A surface that mixes nonpolar and charged side chains poses a double problem: a binder must cover the former without stripping water from the latter and leaving them unpaired. The largely helical site considered here, on a TetR C-terminal Firmicutes type domain-containing protein from Latilactobacillus fuchuensis, placed methionines and tyrosines near glutamates and arginines. All structures and binding changes described below were predicted by computation, and none was observed experimentally.

The target had the sequence: MVQPQVTKYYMGMALMTALSRQRKSKLTVTAFLKEAEICRTTFYNHFPDGICGLYRWLLEDRVLKEARETFEVGQWQAGCQVIIDFIASNATVCLNLYRFSDETERRRFFKRFAMDILDSFLLQHREQLTQTERDCFIDFYSDALIGQLEHWFESGLKLPKEQLNERVTFNLVHLQQLLAVNQ

The starting design, a 70-residue minibinder, had the sequence: MTPDDREFLLAMLRFFPPPFTQDELRELLRMHRRALRRHGRMSEADAREPISREALAEVMDEVRRERRAR

Structure prediction before any mutation:
């Protein structure tokens, strides 16, 4: 439906605009709706989970769709680059979203990113790993990737994006090379 | 189209991947103008400024050219 999708895009852009400047306190739903001139009933009809639902849709389903499509065809390095570039280019927005989310929501977003990378890698290399190895791989590296992302955000995104990308992909690049040699 | 209108549309088109039709962009711009009016940040004259098909096409073409550039 064209009209409902347009309304969601407006709400998404209004949220990005509100978060693109330094904010001293969490953006409340009331303040957001006033700034965007959106009626409360209309907002909750589109996003029953409130602002969390809005930024989930905005980031995961709309803005980062290119990265997800890239991951889905096994191009895990390119997908990782798209996400890291997005965060670095939108640092103020991403830091505001981080600071205003609770710990569970933060970890959910980072887990989604970590799993996208790992699932994409496994599309290319599943047959070179046993099921036990794949399970250990996912268990260990998802926690490691989440930790790297949490550290980056807690530092205020100060680490240059190229160095973060190296930290995120380093072990996967070496594993990929080892698997290619043993083919 | 006012400079504020243009800034909003460029931000939309740069941030969200295509496609957007001209009718969708016109609707988005009207929502933006209403918010600015309610907050006293847009004059009535600016809120009534026509949103021409040609002005929208120029903004859309600018973003298309940006996306084609390396």
């Amino acid at each position: 439906m064209v009209q409902p999708q347009v309304t969601k895009y407006y709400m998404g852009m209004a949220l990005m605009t509100a978060l693109s400047r330094q904010r001293k306190s969490k953006l409340t739903v009331t303040a957001f709706l006033k700034e965007a001139e959106i009626c409360r009933t209309t907002f909750y009809n589109h996003f029953p989970d409130g602002i969390c639902g809005l930024y989930r849709w905005l980031l995961e389903d709309r803005v980062l769709k290119e990265a997800r499509e890239t991951f889905e065809v096994g191009q895990w390095q390119a997908g990782c680059q798209v996400i890291i570039d997005f965060i670095a280019s939108n640092a103020t927005v991403c830091l505001n979203l981080y600071r205003f989310s609770d710990e569970t929501e933060r970890r959910r977003f980072f887990k989604r990113f970590a799993m996208d990378i790992l699932d994409s890698f496994l599309l290319q290399h599943r047959e070179q790993l046993t099921q036990t190895e794949r399970d250990c791989f996912i268990d260990f590296y998802s926690d490691a990737l989440i930790g790297q992302l949490e550290h980056w955000f807690e530092s205020g995104l100060k680490l240059p994006k190229e160095q973060l990308n190296e930290r995120v992909t380093f072990n996967l690049v070496h594993l990929q090379q080892l698997l290619a040699v043993n083919q | 189209m006012t400079p504020d209108d243009r800034e909003f549309l460029l931000a939309m088109l740069r941030f969200f991947p295509p496609p957007f039709t001209q009718d969708e962009l016109r609707e988005l711009l009207r929502m933006h103008r209403r918010a600015l009016r309610r907050h006293g940040r847009m004059s009535e004259a600016d809120a009534r400024e026509p949103i021409s098909r040609e002005a929208l096409a120029e903004v859309m073409d600018e973003v298309r050219r940006e996306r084609r550039a390396r």

The binder's first helix and the following loop presented M12, F15 and F16 to a mostly nonpolar patch that included target Y9, M13, M16 and L58. Its second helix ran past target V6 and Y10 and reached target E35 and E37. Each mutant was made from, and compared with, the best design up to that point, termed the parent sequence.

Following A35V, in the second helix, predicted binding to the target was reduced. Valine lay against target E37 as alanine had, but binder H39 lost its hydrogen bond to the target K34 backbone and its packing against target E35. The branched side chain may have disturbed the seating of this helix, a cost not offset by a new contact between binder P17 and target R62. Alanine was retained.

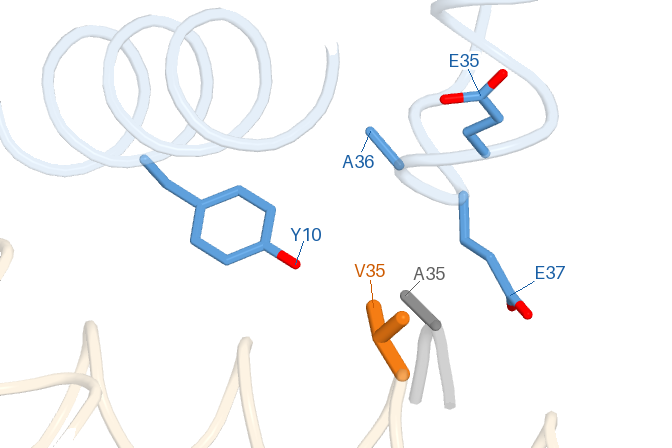
A35V is shown with target Y10, E35, A36 and E37, with the old side chain in gray, the new one in orange and target residues in blue. These views use one predicted model apiece and draw its polar contacts as dashes; the text follows the consensus of the predictions, so the two can differ.

The pair E27R and M31G was expected to weaken binding greatly, and was discarded. In the parent sequence, these second-helix residues had rested on target V6 and Y10, respectively, with M31 also making a backbone hydrogen bond to Y10. The mutant could not be placed reliably on the target. Glycine offers no side chain for packing and tends to destabilize helices, but its effect could not be separated from that of the charge reversal.

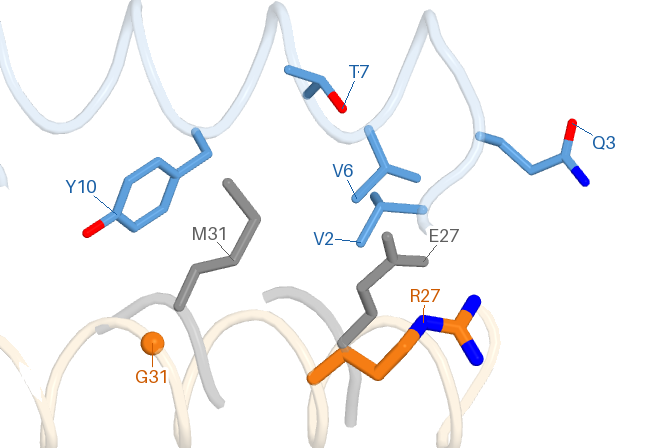
E27R and M31G are shown with target V2, Q3, V6, T7 and Y10.

In our computational screen, M12V was predicted to strengthen binding. Methionine at this first-helix position had touched target Y9 and M13, whereas valine touched only M13, and binder F8 lost contact with target Y10. These losses did not explain the gain, although a compact side chain may have fitted more easily between the chains. M12V entered the parent sequence.

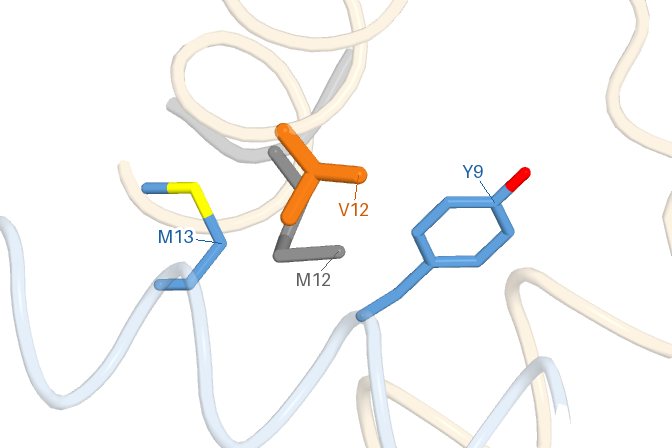
M12V is shown with target Y9 and M13.

As a variant of this new parent, the loop mutant F16V/P17W was modelled as a much weaker binder. Binder F16 had spanned target Y9, G12, M13, W57, L58 and R62, of which valine reached only Y9. Proline had lain against target R62 and K65, while tryptophan merely grazed R62 and E66. Despite a new salt bridge from binder R67 to target E66, the pair was rejected. Lost packing was a plausible cause, though neither substitution was tested alone.

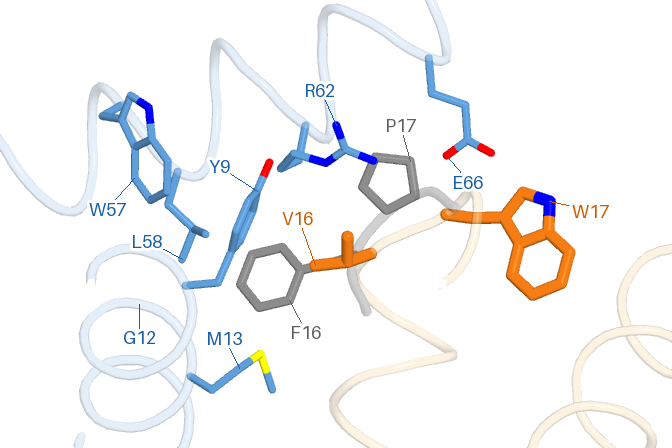
F16V and P17W are shown with target Y9, G12, M13, W57, L58, R62 and E66.

When we introduced V12Y, what the model showed was far looser binding. Tyrosine touched both target Y9 and M13, and binder F8 and E27 gained contacts with target Y10 and V2, but binder F20 lost its hold on Y9. The order of preference, valine over methionine and tyrosine, suggested that bulk here crowded the neighbouring packing. Valine stayed.

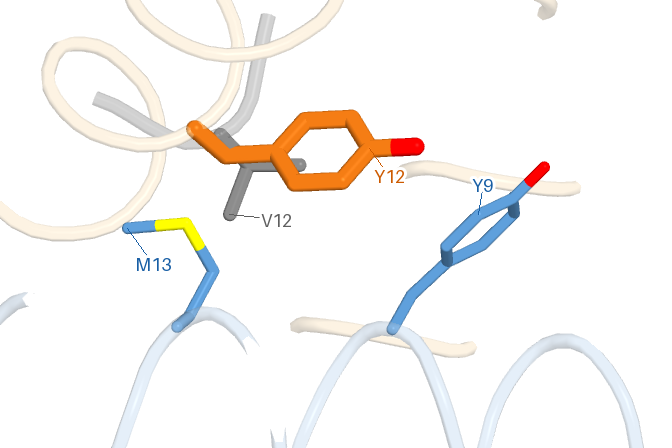
V12Y is shown with target Y9 and M13.

Following F15A and F16L together, computed binding was sharply reduced. Binder F15, in the first helix, had contacted target M13, M16, L58, V63 and F86, and alanine kept only M13. Leucine at position 16 reached only target M13 and L58, and binder H39 again lost its bond to the target K34 backbone. Shrinking both side chains probably left the nonpolar patch underfilled, and neither change was kept.

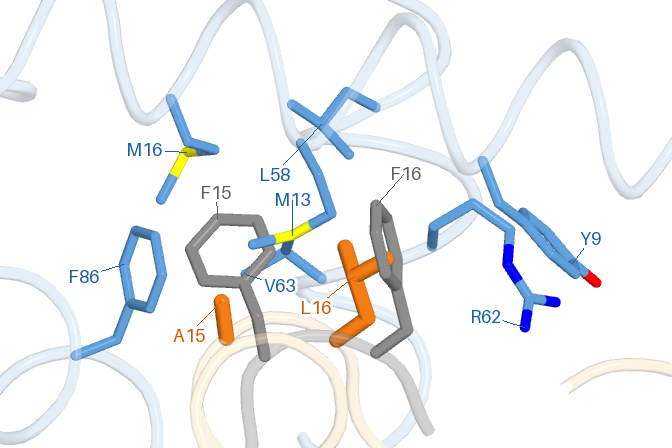
F15A and F16L are shown with target Y9, M13, M16, L58, R62, V63 and F86.

The combination of P17Y and L28P was expected to weaken binding severely. Binder P17 had rested on target R62 and K65, and L28 on target V6, Y9 and Y10, but no dependable bound arrangement emerged for the mutant. Proline lacks the amide hydrogen that a helix requires and may have distorted the second helix, although the tyrosine could also have contributed. The parent sequence stood.

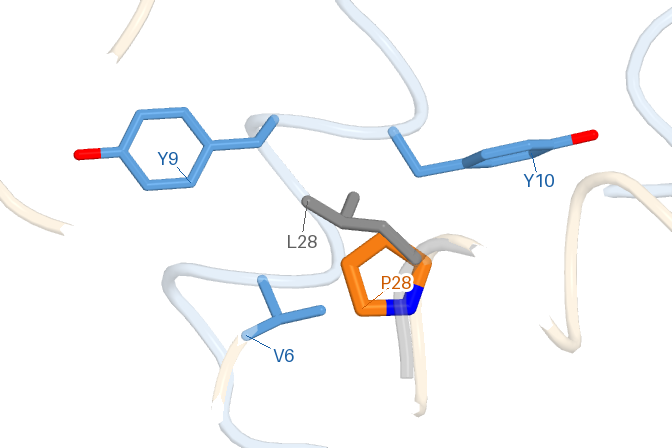
L28P is shown with target V6, Y9 and Y10, with the mutant laid onto the pose of the earlier design.

In the screen, F15L was predicted to strengthen binding. Leucine preserved the contacts with target M13, M16 and V63 and gave up L58 and F86, while binder F8 gained a contact with M13. A medium-sized aliphatic group may have covered this patch adequately while letting the first helix settle better than the rigid ring allowed. F15L was carried forward.

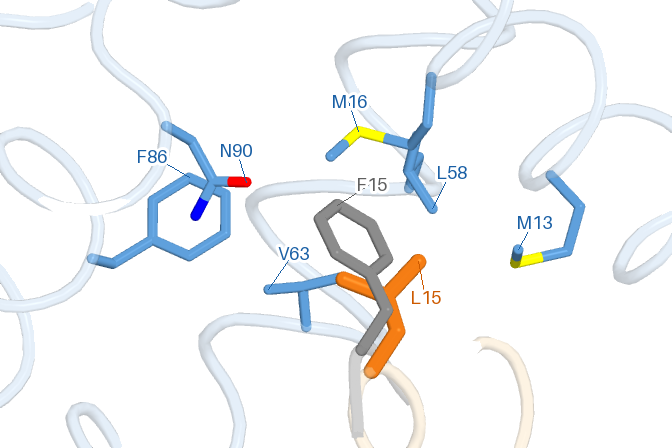
F15L is shown with target M13, M16, L58, V63, F86 and N90.

Relative to the updated parent, the loop mutant P17R/P18K was a stronger binder in the model. Arginine exchanged proline's packing against target R62 for a salt bridge with target E66. Lysine lay against target Y9, where P18 had made no persistent contact, and binder H39 regained its packing on target E35. Both charge pairing and added packing could have helped, so neither substitution could be credited alone. Both joined the parent sequence.

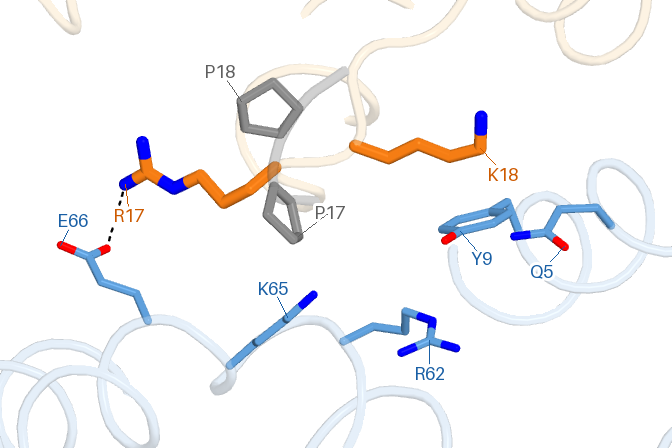
P17R and P18K are shown with target Q5, Y9, R62, K65 and E66.

When we introduced M31F, predicted binding held roughly steady. The ring kept methionine's contact with target Y10 and extended to target I38, while binder R17 added packing against target E66. Either large nonpolar side chain apparently sufficed to cover Y10, and methionine was retained.

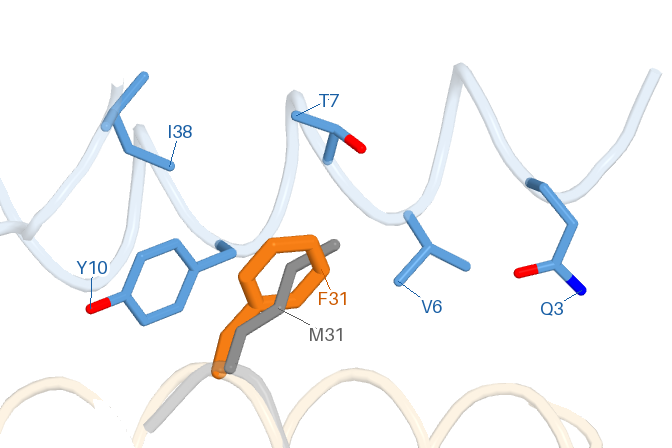
M31F is shown with target Q3, V6, T7, Y10 and I38.

Following H39N, in the second helix, computed binding was essentially unaltered. Histidine had hydrogen-bonded to the backbone of target K34 and E35 and packed against E35, whereas asparagine kept only the E35 bond. Elsewhere, binder M31 gained a contact with target T7, and binder R41 was no longer near the similarly charged target R21. These changes may have balanced, and the substitution was not adopted.

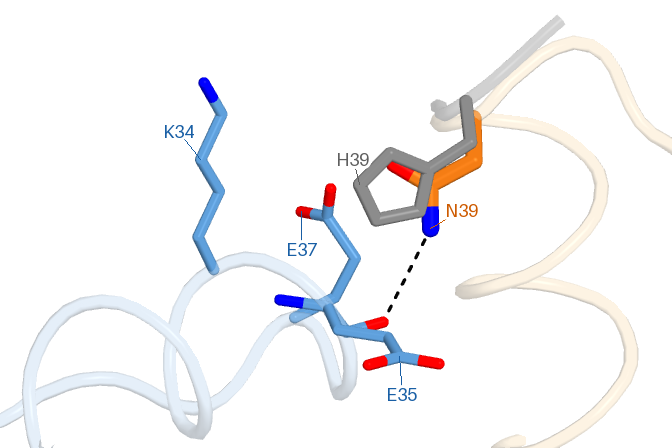
H39N is shown with target K34, E35 and E37.

The neighbouring substitution R38H was expected to leave binding much as it was. Histidine still lay against target E37, with a hydrogen bond replacing arginine's salt bridge. A polar partner thus seemed adequate for this glutamate, even without a full positive charge. Arginine remained.

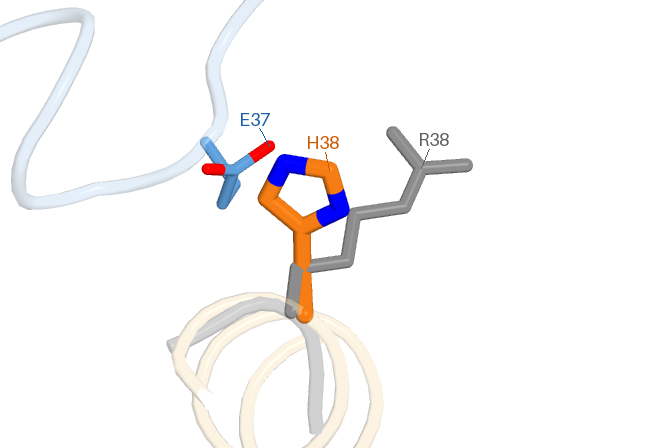
R38H is shown with target E37.

In our screen, the double reversion L15F/K18P was predicted to weaken binding. Phenylalanine kept target M16 and gained L58, F86 and R62, with a backbone hydrogen bond to R62, but lost M13 and V63. Proline touched target Y9, as lysine had. The result agreed with the earlier preference for leucine, although a contribution from position 18 could not be excluded. The pair was set aside.

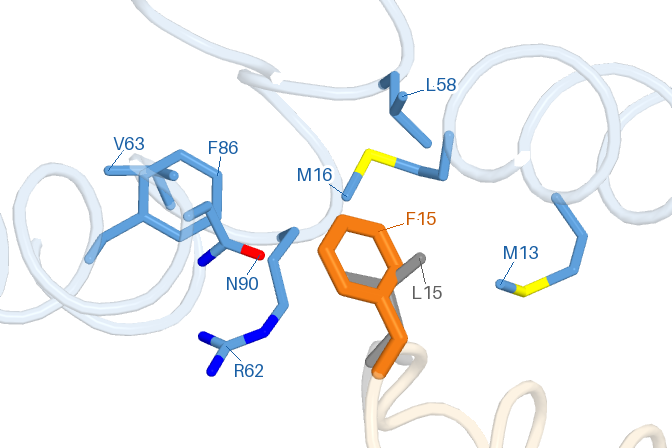
L15F is shown with target M13, M16, L58, R62, V63, F86 and N90.

As a variant of the same parent, F16Y was modelled as an about equally effective binder. Tyrosine retained the ring's contacts with target Y9, L58 and R62, added packing on M13, and hydrogen-bonded to the backbone of Y9 and M13, while binder H39 lost its packing on target E35. The new bonds may only have repaid the cost of removing water from the hydroxyl. Phenylalanine was kept.

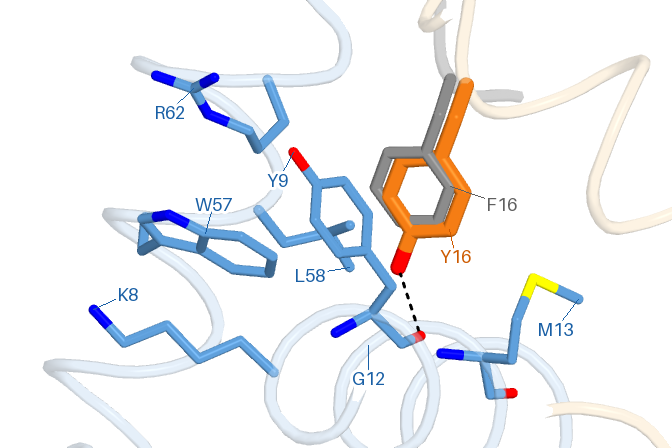
F16Y is shown with target K8, Y9, G12, M13, W57, L58 and R62.

When we introduced R70K, the model showed little change in binding. Neither residue at the binder's C-terminus made lasting contact with the target, and the charge was conserved. Binder R17 gained packing against target E66 without evident benefit, and the parent sequence was unchanged.

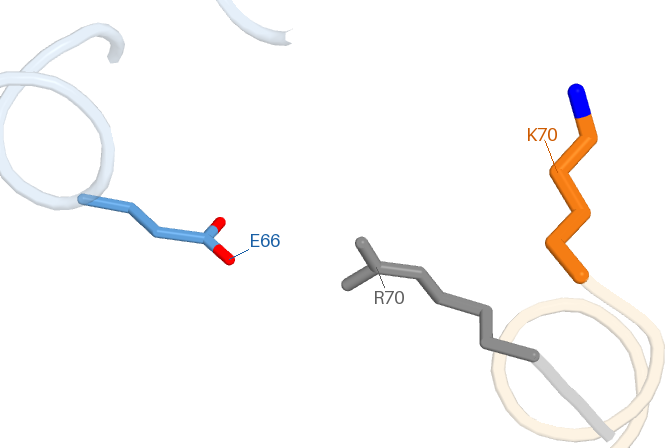
R70K is shown with target E66.

The best design overall therefore carried M12V, F15L, P17R and P18K. It was predicted to bind far better than the starting design, with a confidently modelled interface.

Its sequence was: MTPDDREFLLAVLRLFRKPFTQDELRELLRMHRRALRRHGRMSEADAREPISREALAEVMDEVRRERRAR

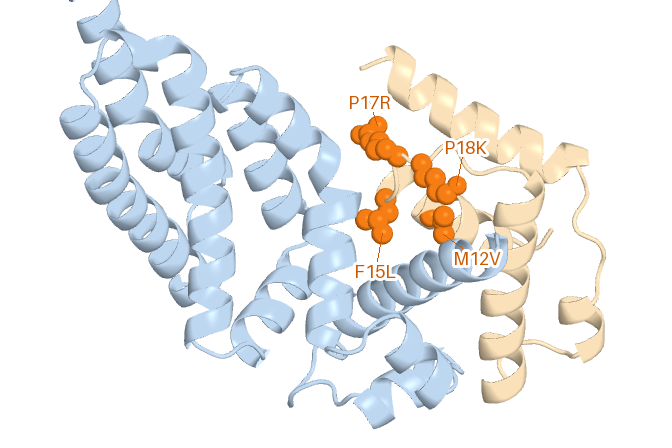
The whole final complex is shown with the target in pale blue, the binder in pale orange and the side chains that differ from the start as orange spheres.

Taken together, the predictions favored nonpolar side chains of well-matched size over the largest number of contacts. The preferred core had compact valine at binder position 12 against target M13, leucine at 15 against target M13, M16 and V63, and an aromatic ring at 16 against target Y9, L58 and R62. Binder F20, L28 and either methionine or phenylalanine at 31 covered target Y9 and Y10. At the margins, the predictions favored R17 and K18 as a pair, facing target E66 and Y9, and tolerated the polar alternatives tried at 38 and 39. They disfavored tyrosine at 12 and valine at 35 and, on the less direct evidence of double mutants, smaller side chains at 16, alanine at 15, and glycine or proline within the second helix.